# Substitutions in an antibody Fv against ribosomal protein uL29

Target, large ribosomal subunit protein uL29 of Dehalococcoides mccartyi: MNISDIRGLSDTEIKKKLEDSHKELFELRLKLSTRQLVNHRELPRVKNDIARILTVMRERELQIR

Starting Fv: VH: QVQLVQSGAEVKKPGASVKVSCKASGYTFTDYLIHWVRQAPGQGLEWMGYIYPGKGKTKYNEKFRGKATMTSDTSASTAYMELSSLRSDDTAVYYCARTEIFIGPLDYWGQGTTVTVSS VL: DIVMTQSPSTLSASVGDRVTITCKASQDIMFILAWYQQKPGKAPKLLISDTDDLESGVPSRFSGSGSGTEFTLTISSLQPDDFATYFCQQGFYTPYTFGQGTKLEIK

A model of the two together, with the target as the first chain:
Amino acid sequence: MNISDIRGLSDTEIKKKLEDSHKELFELRLKLSTRQLVNHRELPRVKNDIARILTVMRERELQIR
Amino acid sequence: QVQLVQSGAEVKKPGASVKVSCKASGYTFTDYLIHWVRQAPGQGLEWMGYIYPGKGKTKYNEKFRGKATMTSDTSASTAYMELSSLRSDDTAVYYCARTEIFIGPLDYWGQGTTVTVSS
Amino acid sequence: DIVMTQSPSTLSASVGDRVTITCKASQDIMFILAWYQQKPGKAPKLLISDTDDLESGVPSRFSGSGSGTEFTLTISSLQPDDFATYFCQQGFYTPYTFGQGTKLEIK
Repeated sequence: MNISDIRGLSDTEIKKKLEDSHKELFELRLKLSTRQLVNHRELPRVKNDIARILTVMRERELQIR
Repeated sequence: QVQLVQSGAEVKKPGASVKVSCKASGYTFTDYLIHWVRQAPGQGLEWMGYIYPGKGKTKYNEKFRGKATMTSDTSASTAYMELSSLRSDDTAVYYCARTEIFIGPLDYWGQGTTVTVSS
Repeated sequence: DIVMTQSPSTLSASVGDRVTITCKASQDIMFILAWYQQKPGKAPKLLISDTDDLESGVPSRFSGSGSGTEFTLTISSLQPDDFATYFCQQGFYTPYTFGQGTKLEIK
């Protein structure tokens, strides 16, 4: 999900998206720790999505965009 | 080339106040946050809060609310932290450090300002 | 507040050793963890951001790993310049918090 899509989310939607991505990250870590193979690009993708979400939340907190 | 240069060491008596400065250069001052971090003698690091000079917004660690006041002067590219009602346990090195206004680490640090509070 | 607990508090090692420092968070901080190096009388220096992203100019013998609540800093072959104190820091929830530090001493 690119940053422009995230910037289109409401405050409620962005908090929900963060929760969902956090849950997805937790599940991917469990799959890796139990050696259930996943697409090796899923962990970096989810981390990048979370970073973008947090960036937009910081922007709104600081009233930049 | 990014630099944060802090004001010099201070020796103060209990009850006094002190204002530490942090002059930024080599980047656009209003595009970054300035954080303040303290380190008491022989101790670890403790985050005090940040200021966003671009909008004048602050965020304080509640432990230091009422003790620390963070301000900035955008025309001088300088951040300030004032500590009031000094006590001996305020003796520490105080660092300024910056982050991007987005998610990021404390990537550049000032050299530190030693504040000594003694009777 | 999120408590960051480092272990060990002090580590004695020799040049050439592989050393590992552990940082535990009291809550899930995803991957928003940084490592800093501090030498006596100096400001901390950023080594690693986002768990495993090595800062420009930091030697490749430094690496980070972990996620959620457990994180490690590894120095694959210790050099004389690496004797310092190391701090982890979470940047996920305010107040941002640091581990208590790990002093890496020459044996």

Residues are numbered sequentially along each chain. All structures and outcomes were computed, and none was measured in an assay.

The site was largely helical. In the starting model, the light chain covered a hydrophobic patch formed by target L18, L25, I50 and L54, with polar contacts to target H22 and K47. CDR-H3 and CDR-L3 met at target R58, while CDR-H2 reached target L62 and the loop residues Q63 and I64.

Each variant was made from the best design so far, the incumbent, and its substitutions were carried forward only if it ranked higher.

## Heavy-chain I103->P / light-chain M30->L

In the I103->P/M30->L variant, predicted recognition of the target about equalled the incumbent's. In CDR-H3, proline kept target L54 and traded A51 for R58. In CDR-L1, leucine kept target L18 but exchanged H22 and I50 for E19. Heavy-chain F102 left target E59, and light-chain D52 lost its salt bridge to target K47. The new packing may have offset these losses.

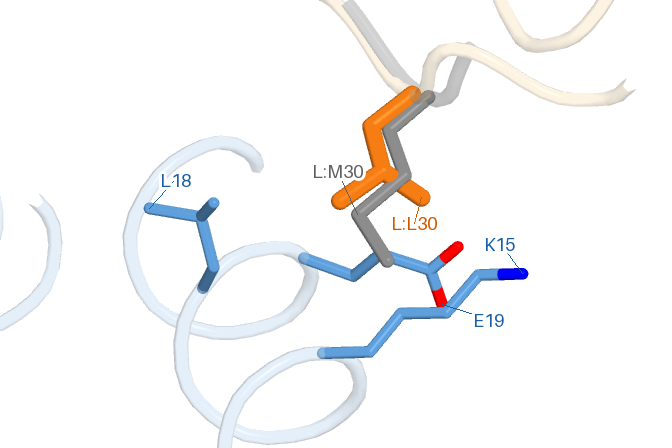
Light-chain M30->L near target K15, L18 and E19, with the old side chain gray, the new one orange and target residues blue. The close-ups each come from a single predicted structure, whose polar contacts are dashed; a bond that most other predictions lack is treated as absent in the text.

## Heavy-chain K57->F / light-chain F31->D/F92->L

Carrying K57->F/F31->D/F92->L, the modelled complex appeared less stable than the incumbent and had no reliable pose. Heavy-chain K57 had hydrogen-bonded to target Q63, which a phenylalanine side chain cannot do. Light-chain F31 had rested on target L25, K47 and I50, and light-chain F92 on target L54. Burying aspartate against a mostly nonpolar surface was another plausible cost.

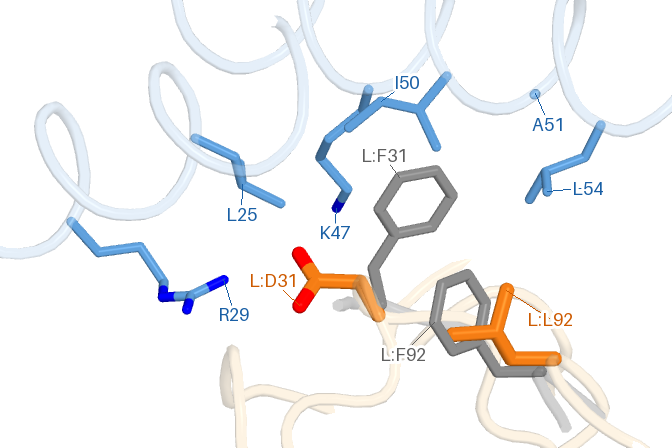
Light-chain F31->D/F92->L with target L25, K47, I50 and L54.

## Heavy-chain I101->V/I103->Y

With I101->V/I103->Y, computed binding held roughly steady. Valine preserved the backbone hydrogen bond to target R58 but lost target L62. Tyrosine stayed against target L54 and gave up A51. Neither CDR-H3 position therefore seemed to require isoleucine.

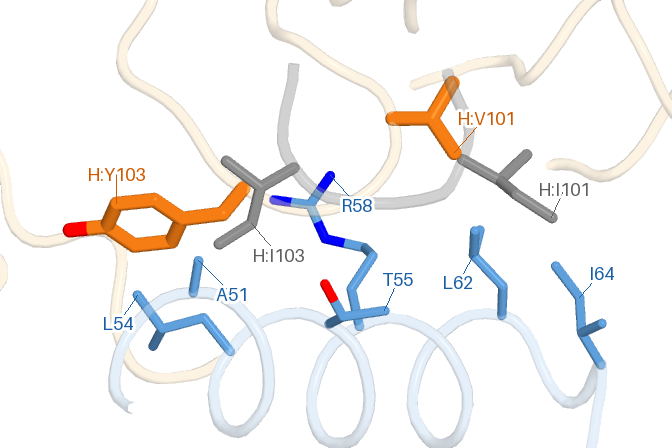
Heavy-chain I101->V/I103->Y with target A51, L54, R58 and L62.

## Heavy-chain Y52->F / light-chain F31->I

After Y52->F/F31->I, the complex was expected to form less readily. Heavy-chain Y52, in CDR-H2, had packed against target L62 and I64, and light-chain F31 against the hydrophobic patch. The variant could not be placed confidently, so either the missing hydroxyl or the missing ring may have mattered.

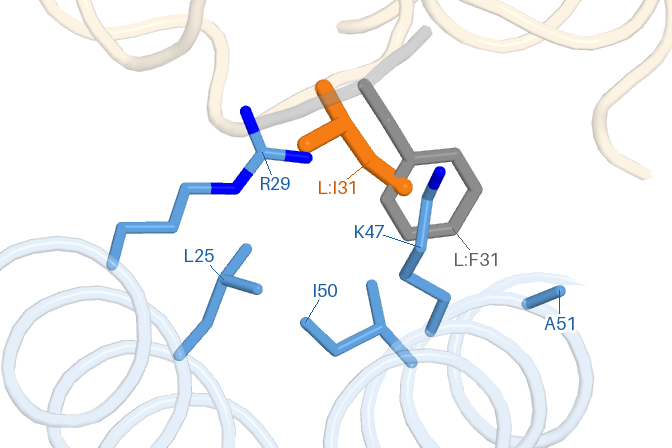
Light-chain F31->I beside target L25, K47 and I50.

## Heavy-chain I101->D/I103->F / light-chain F31->K

I101->D/I103->F/F31->K left the Fv a weaker predicted binder, with an uncertain pose. The two heavy-chain isoleucines had covered target L62, A51 and L54. Since tyrosine had been tolerated at position 103, the new charges were likelier causes: aspartate near target L62, and lysine near the like-charged target K47.

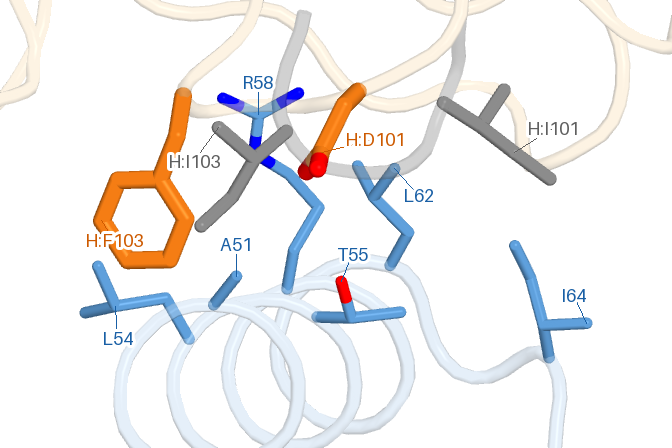
Heavy-chain I101->D/I103->F with target A51, L54, R58 and L62.

## Heavy-chain I101->G / light-chain M30->F/I32->L

In this variant, predicted recognition was poorer than in the incumbent, and no dependable contacts emerged. Glycine removed the side chain that had touched target L62. In CDR-L1, a rigid ring replaced flexible methionine against target L18, H22 and I50, and leucine altered the branching beside target L54. The three effects could not be separated.

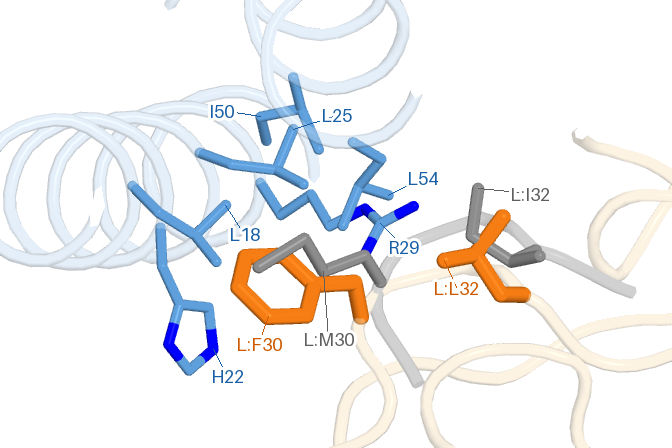
Light-chain M30->F/I32->L with target L18, H22, I50 and L54.

## Heavy-chain Y52->K/F102->Y / light-chain F31->Y

Carrying these substitutions, the modelled complex appeared less stable, and its geometry was unresolved. Lysine removed the ring that had lain on target L62 and I64. The tyrosines added hydroxyls where heavy-chain F102 had met target T55 and E59 and where light-chain F31 had met the hydrophobic patch. Added polarity at packing positions may have been costly.

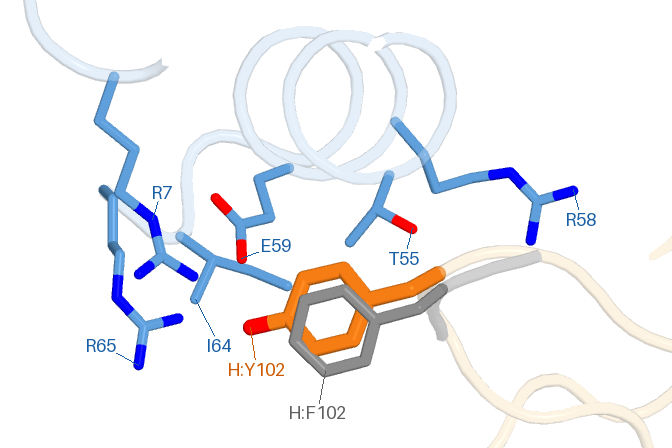
Heavy-chain F102->Y near target T55, R58 and E59.

## Heavy-chain Y52->I/K55->W/F102->D

With Y52->I/K55->W/F102->D, computed binding deteriorated, leaving no trustworthy pose. CDR-H2 lost both the ring against target L62 and the lysine that had hydrogen-bonded to the backbone of target Q63. In CDR-H3, aspartate may also have been repelled by target E59.

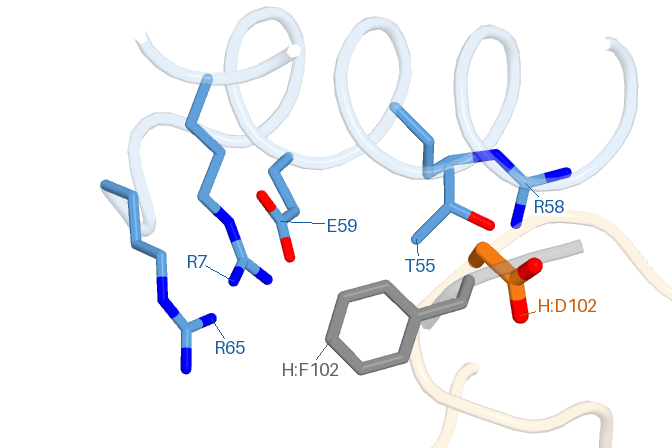
Heavy-chain F102->D near target T55, R58 and E59.

## Heavy-chain Y52->I/F102->R / light-chain M30->G

After Y52->I/F102->R/M30->G, the complex was expected to form less readily, and its contacts could not be assigned. Aromatic rings were removed from beside target L62 and T55, and glycine left no side chain to cover target L18, H22 and I50. Lost packing in both chains was a plausible explanation.

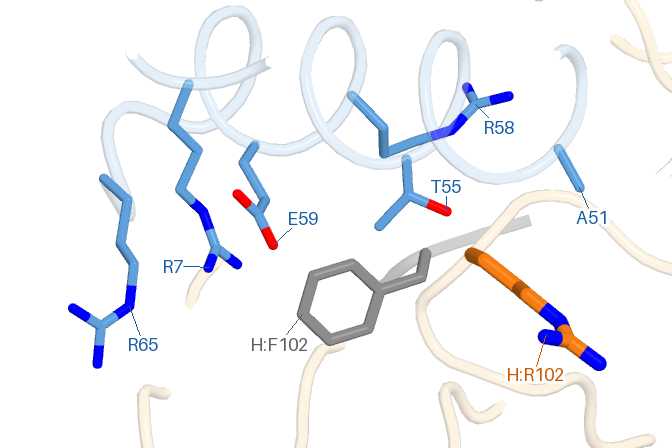
Heavy-chain F102->R among target R7, T55, R58 and E59.

## Heavy-chain I103->R / light-chain D28->L

I103->R/D28->L left the Fv an about equally good predicted binder, in a shifted pose. Arginine kept target L54 but not A51, and leucine gave up the hydrogen bond to target H22. Contacts with target Q63, I50 and K47 were also lost. New packing may have compensated: heavy-chain Y50 on target E61, heavy-chain F102 on target R58, and light-chain M30 on target E19. The starting Fv remained the incumbent.

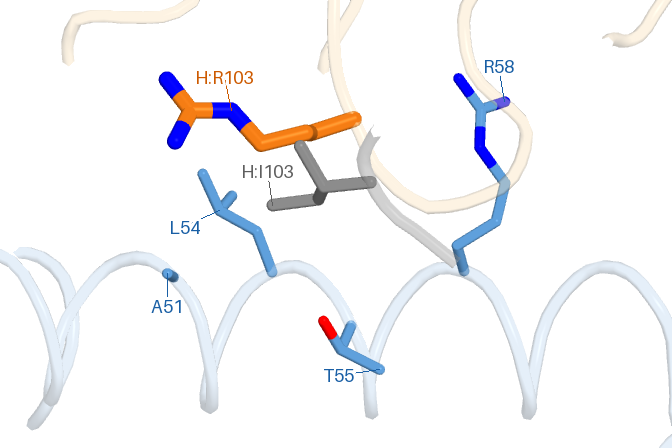
Heavy-chain I103->R with target A51, L54, T55 and R58.

## Heavy-chain T99->E/F102->K

In the T99->E/F102->K variant, predicted recognition improved over the incumbent. In CDR-H3, threonine had only grazed target R58, whereas the longer, negatively charged glutamate formed a salt bridge with it. Lysine kept target T55 but lost the packing on target E59 and the backbone hydrogen bond to target R58.

Heavy-chain K59 also gained a salt bridge to target E61, and heavy-chain I103 settled against target R58. The new charge pairs probably helped, although neither substitution was tested alone. This variant became the incumbent.

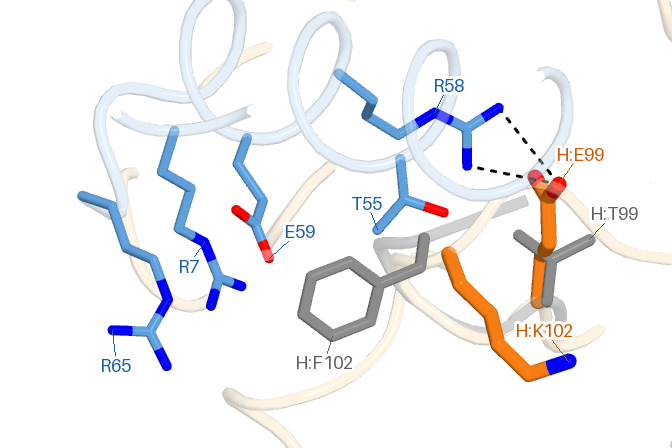
Heavy-chain T99->E/F102->K with target T55, R58 and E59.

## Heavy-chain Y50->K / light-chain M30->Y

Carrying Y50->K/M30->Y, the modelled complex appeared far less stable and lacked a credible pose. Heavy-chain Y50 had only brushed target E61 and L62, while light-chain M30 had fitted against target H22, L25 and I50. Tyrosine may have been too bulky there, or the added charge may have disturbed CDR-H2.

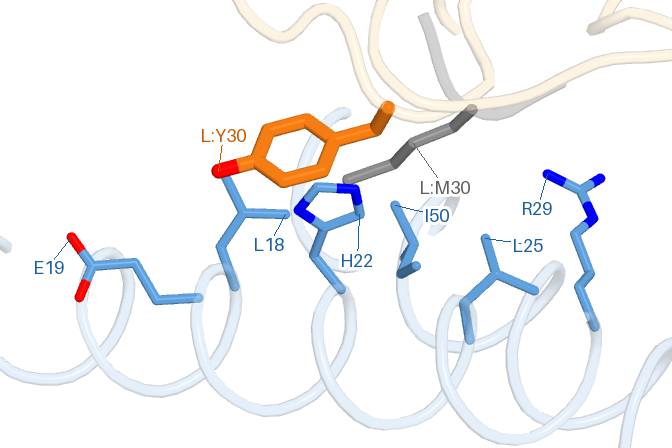
Light-chain M30->Y beside target H22, L25 and I50.

## Heavy-chain K55->N/I101->G / light-chain Y96->L

With K55->N/I101->G/Y96->L, computed binding improved. Heavy-chain K55 had made only marginal contact in the incumbent, whereas the shorter asparagine hydrogen-bonded to the backbone of target L62. Glycine and leucine made no persistent contact, giving up two hydrogen bonds to target R58 and packing on target I64.

Elsewhere, heavy-chain Y50 gained target L62, heavy-chain I103 gained target T55, and light-chain M30 traded target L25 for L18. The new bond and repacking may have outweighed the losses. All three substitutions were carried forward.

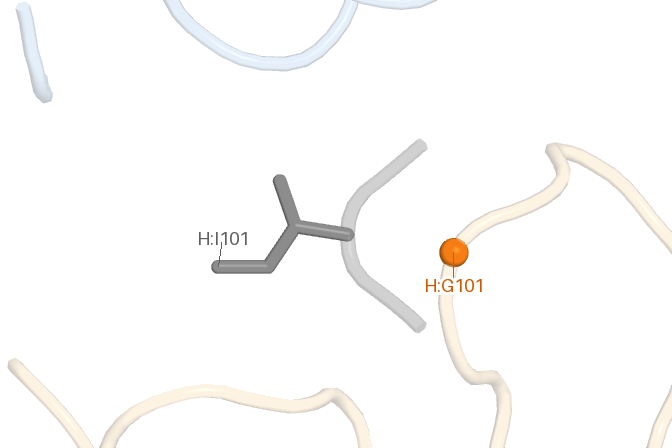
Heavy-chain I101->G, with no target residue close enough to be drawn.

## Heavy-chain N55->S / light-chain D28->T

After N55->S/D28->T, the complex was expected to form far less readily, and its pose was indeterminate. Both replaced residues had made hydrogen bonds, to the target L62 backbone and target H22 respectively, which short hydroxyl side chains might not reach. The earlier tolerance of light-chain D28->L pointed toward the serine, though that result came from a different background.

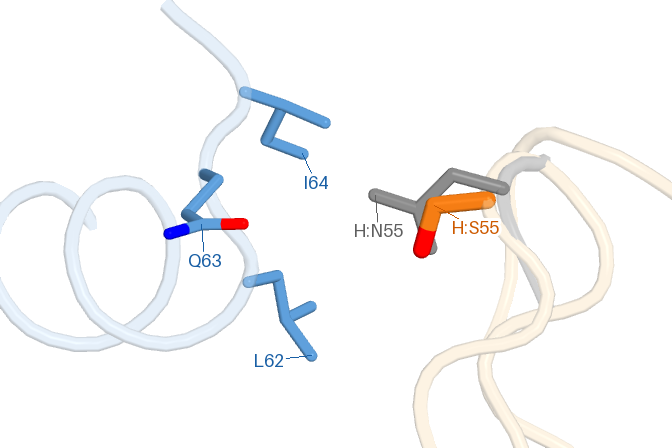
Heavy-chain N55->S near target L62, Q63 and I64.

## Heavy-chain Y50->L/Y52->I / light-chain F92->H

Y50->L/Y52->I/F92->H left the Fv a far weaker predicted binder that could not be positioned reliably. The heavy-chain tyrosines had together covered target L62 and I64, and light-chain F92 had covered target L18 and L54. Smaller side chains and a polar histidine probably matched these nonpolar surfaces less well.

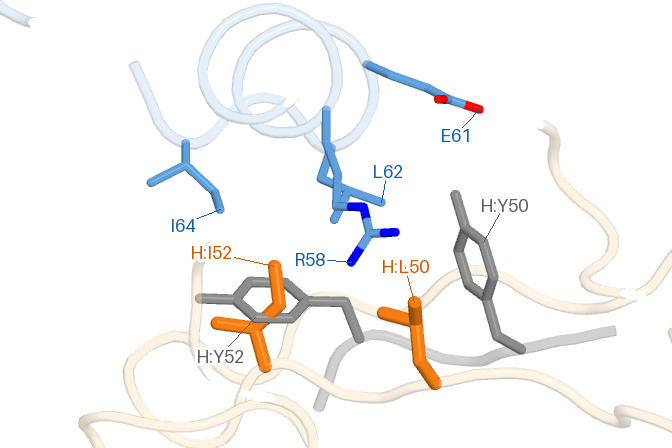
Heavy-chain Y50->L/Y52->I with target E61, L62 and I64.

## Light-chain F92->L/L96->Y

In the F92->L/L96->Y variant, predicted recognition improved over the incumbent. In CDR-L3, leucine kept target L54 but lost L18, while the restored tyrosine regained its hydrogen bond to target R58. That bond was the likelier source of the gain, though it was not tested separately. Both substitutions were kept.

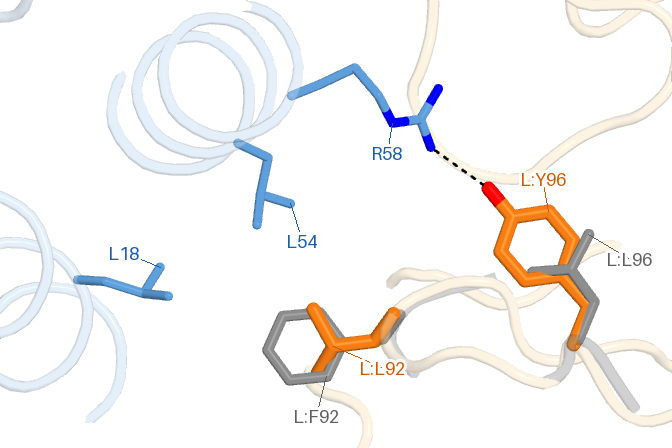
Light-chain F92->L/L96->Y with target L18, L54 and R58.

## The best design and what the target favored

Best Fv: VH: QVQLVQSGAEVKKPGASVKVSCKASGYTFTDYLIHWVRQAPGQGLEWMGYIYPGNGKTKYNEKFRGKATMTSDTSASTAYMELSSLRSDDTAVYYCAREEGKIGPLDYWGQGTTVTVSS VL: DIVMTQSPSTLSASVGDRVTITCKASQDIMFILAWYQQKPGKAPKLLISDTDDLESGVPSRFSGSGSGTEFTLTISSLQPDDFATYFCQQGLYTPYTFGQGTKLEIK

This design differed from the start by heavy-chain K55->N/T99->E/I101->G/F102->K and light-chain F92->L. It ranked far above the start, and its interface was predicted with moderate confidence.

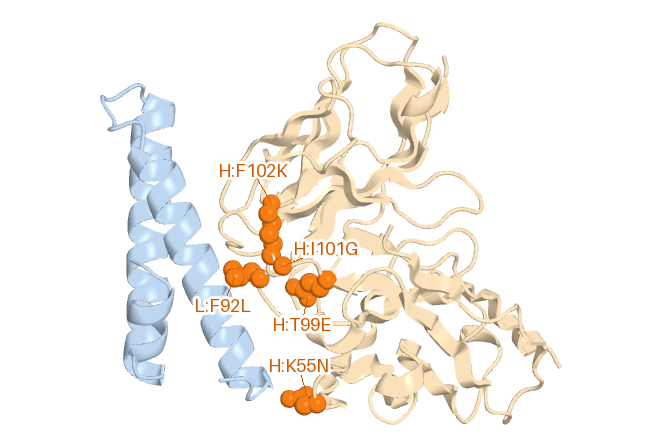
The final complex, with the target pale blue, the Fv pale orange and side chains that differ from the start as orange spheres.

Because every variant combined substitutions, preferences at single positions remain inferences. The predictions favored meeting target R58 with a carboxylate at heavy-chain 99 and a tyrosine at light-chain 96. Salt bridges from heavy-chain K59 to target E61 and from light-chain D52 to target K47 accompanied them. Around target L62, Q63 and I64, they favored heavy-chain Y52 for packing, with heavy-chain N55 and K57 for hydrogen bonds.

On the hydrophobic patch, the predictions favored nonpolar side chains: light-chain M30, F31, I32 and L92. Heavy-chain 103 tolerated varied residues that still touched target L54, and heavy-chain 101 and 102 did not need large hydrophobic ones. The changes to avoid, seen only in lower-ranked variants, included replacing heavy-chain Y50, heavy-chain Y52 or light-chain F31, shortening heavy-chain N55 to serine, and placing glycine or an aromatic ring at light-chain 30.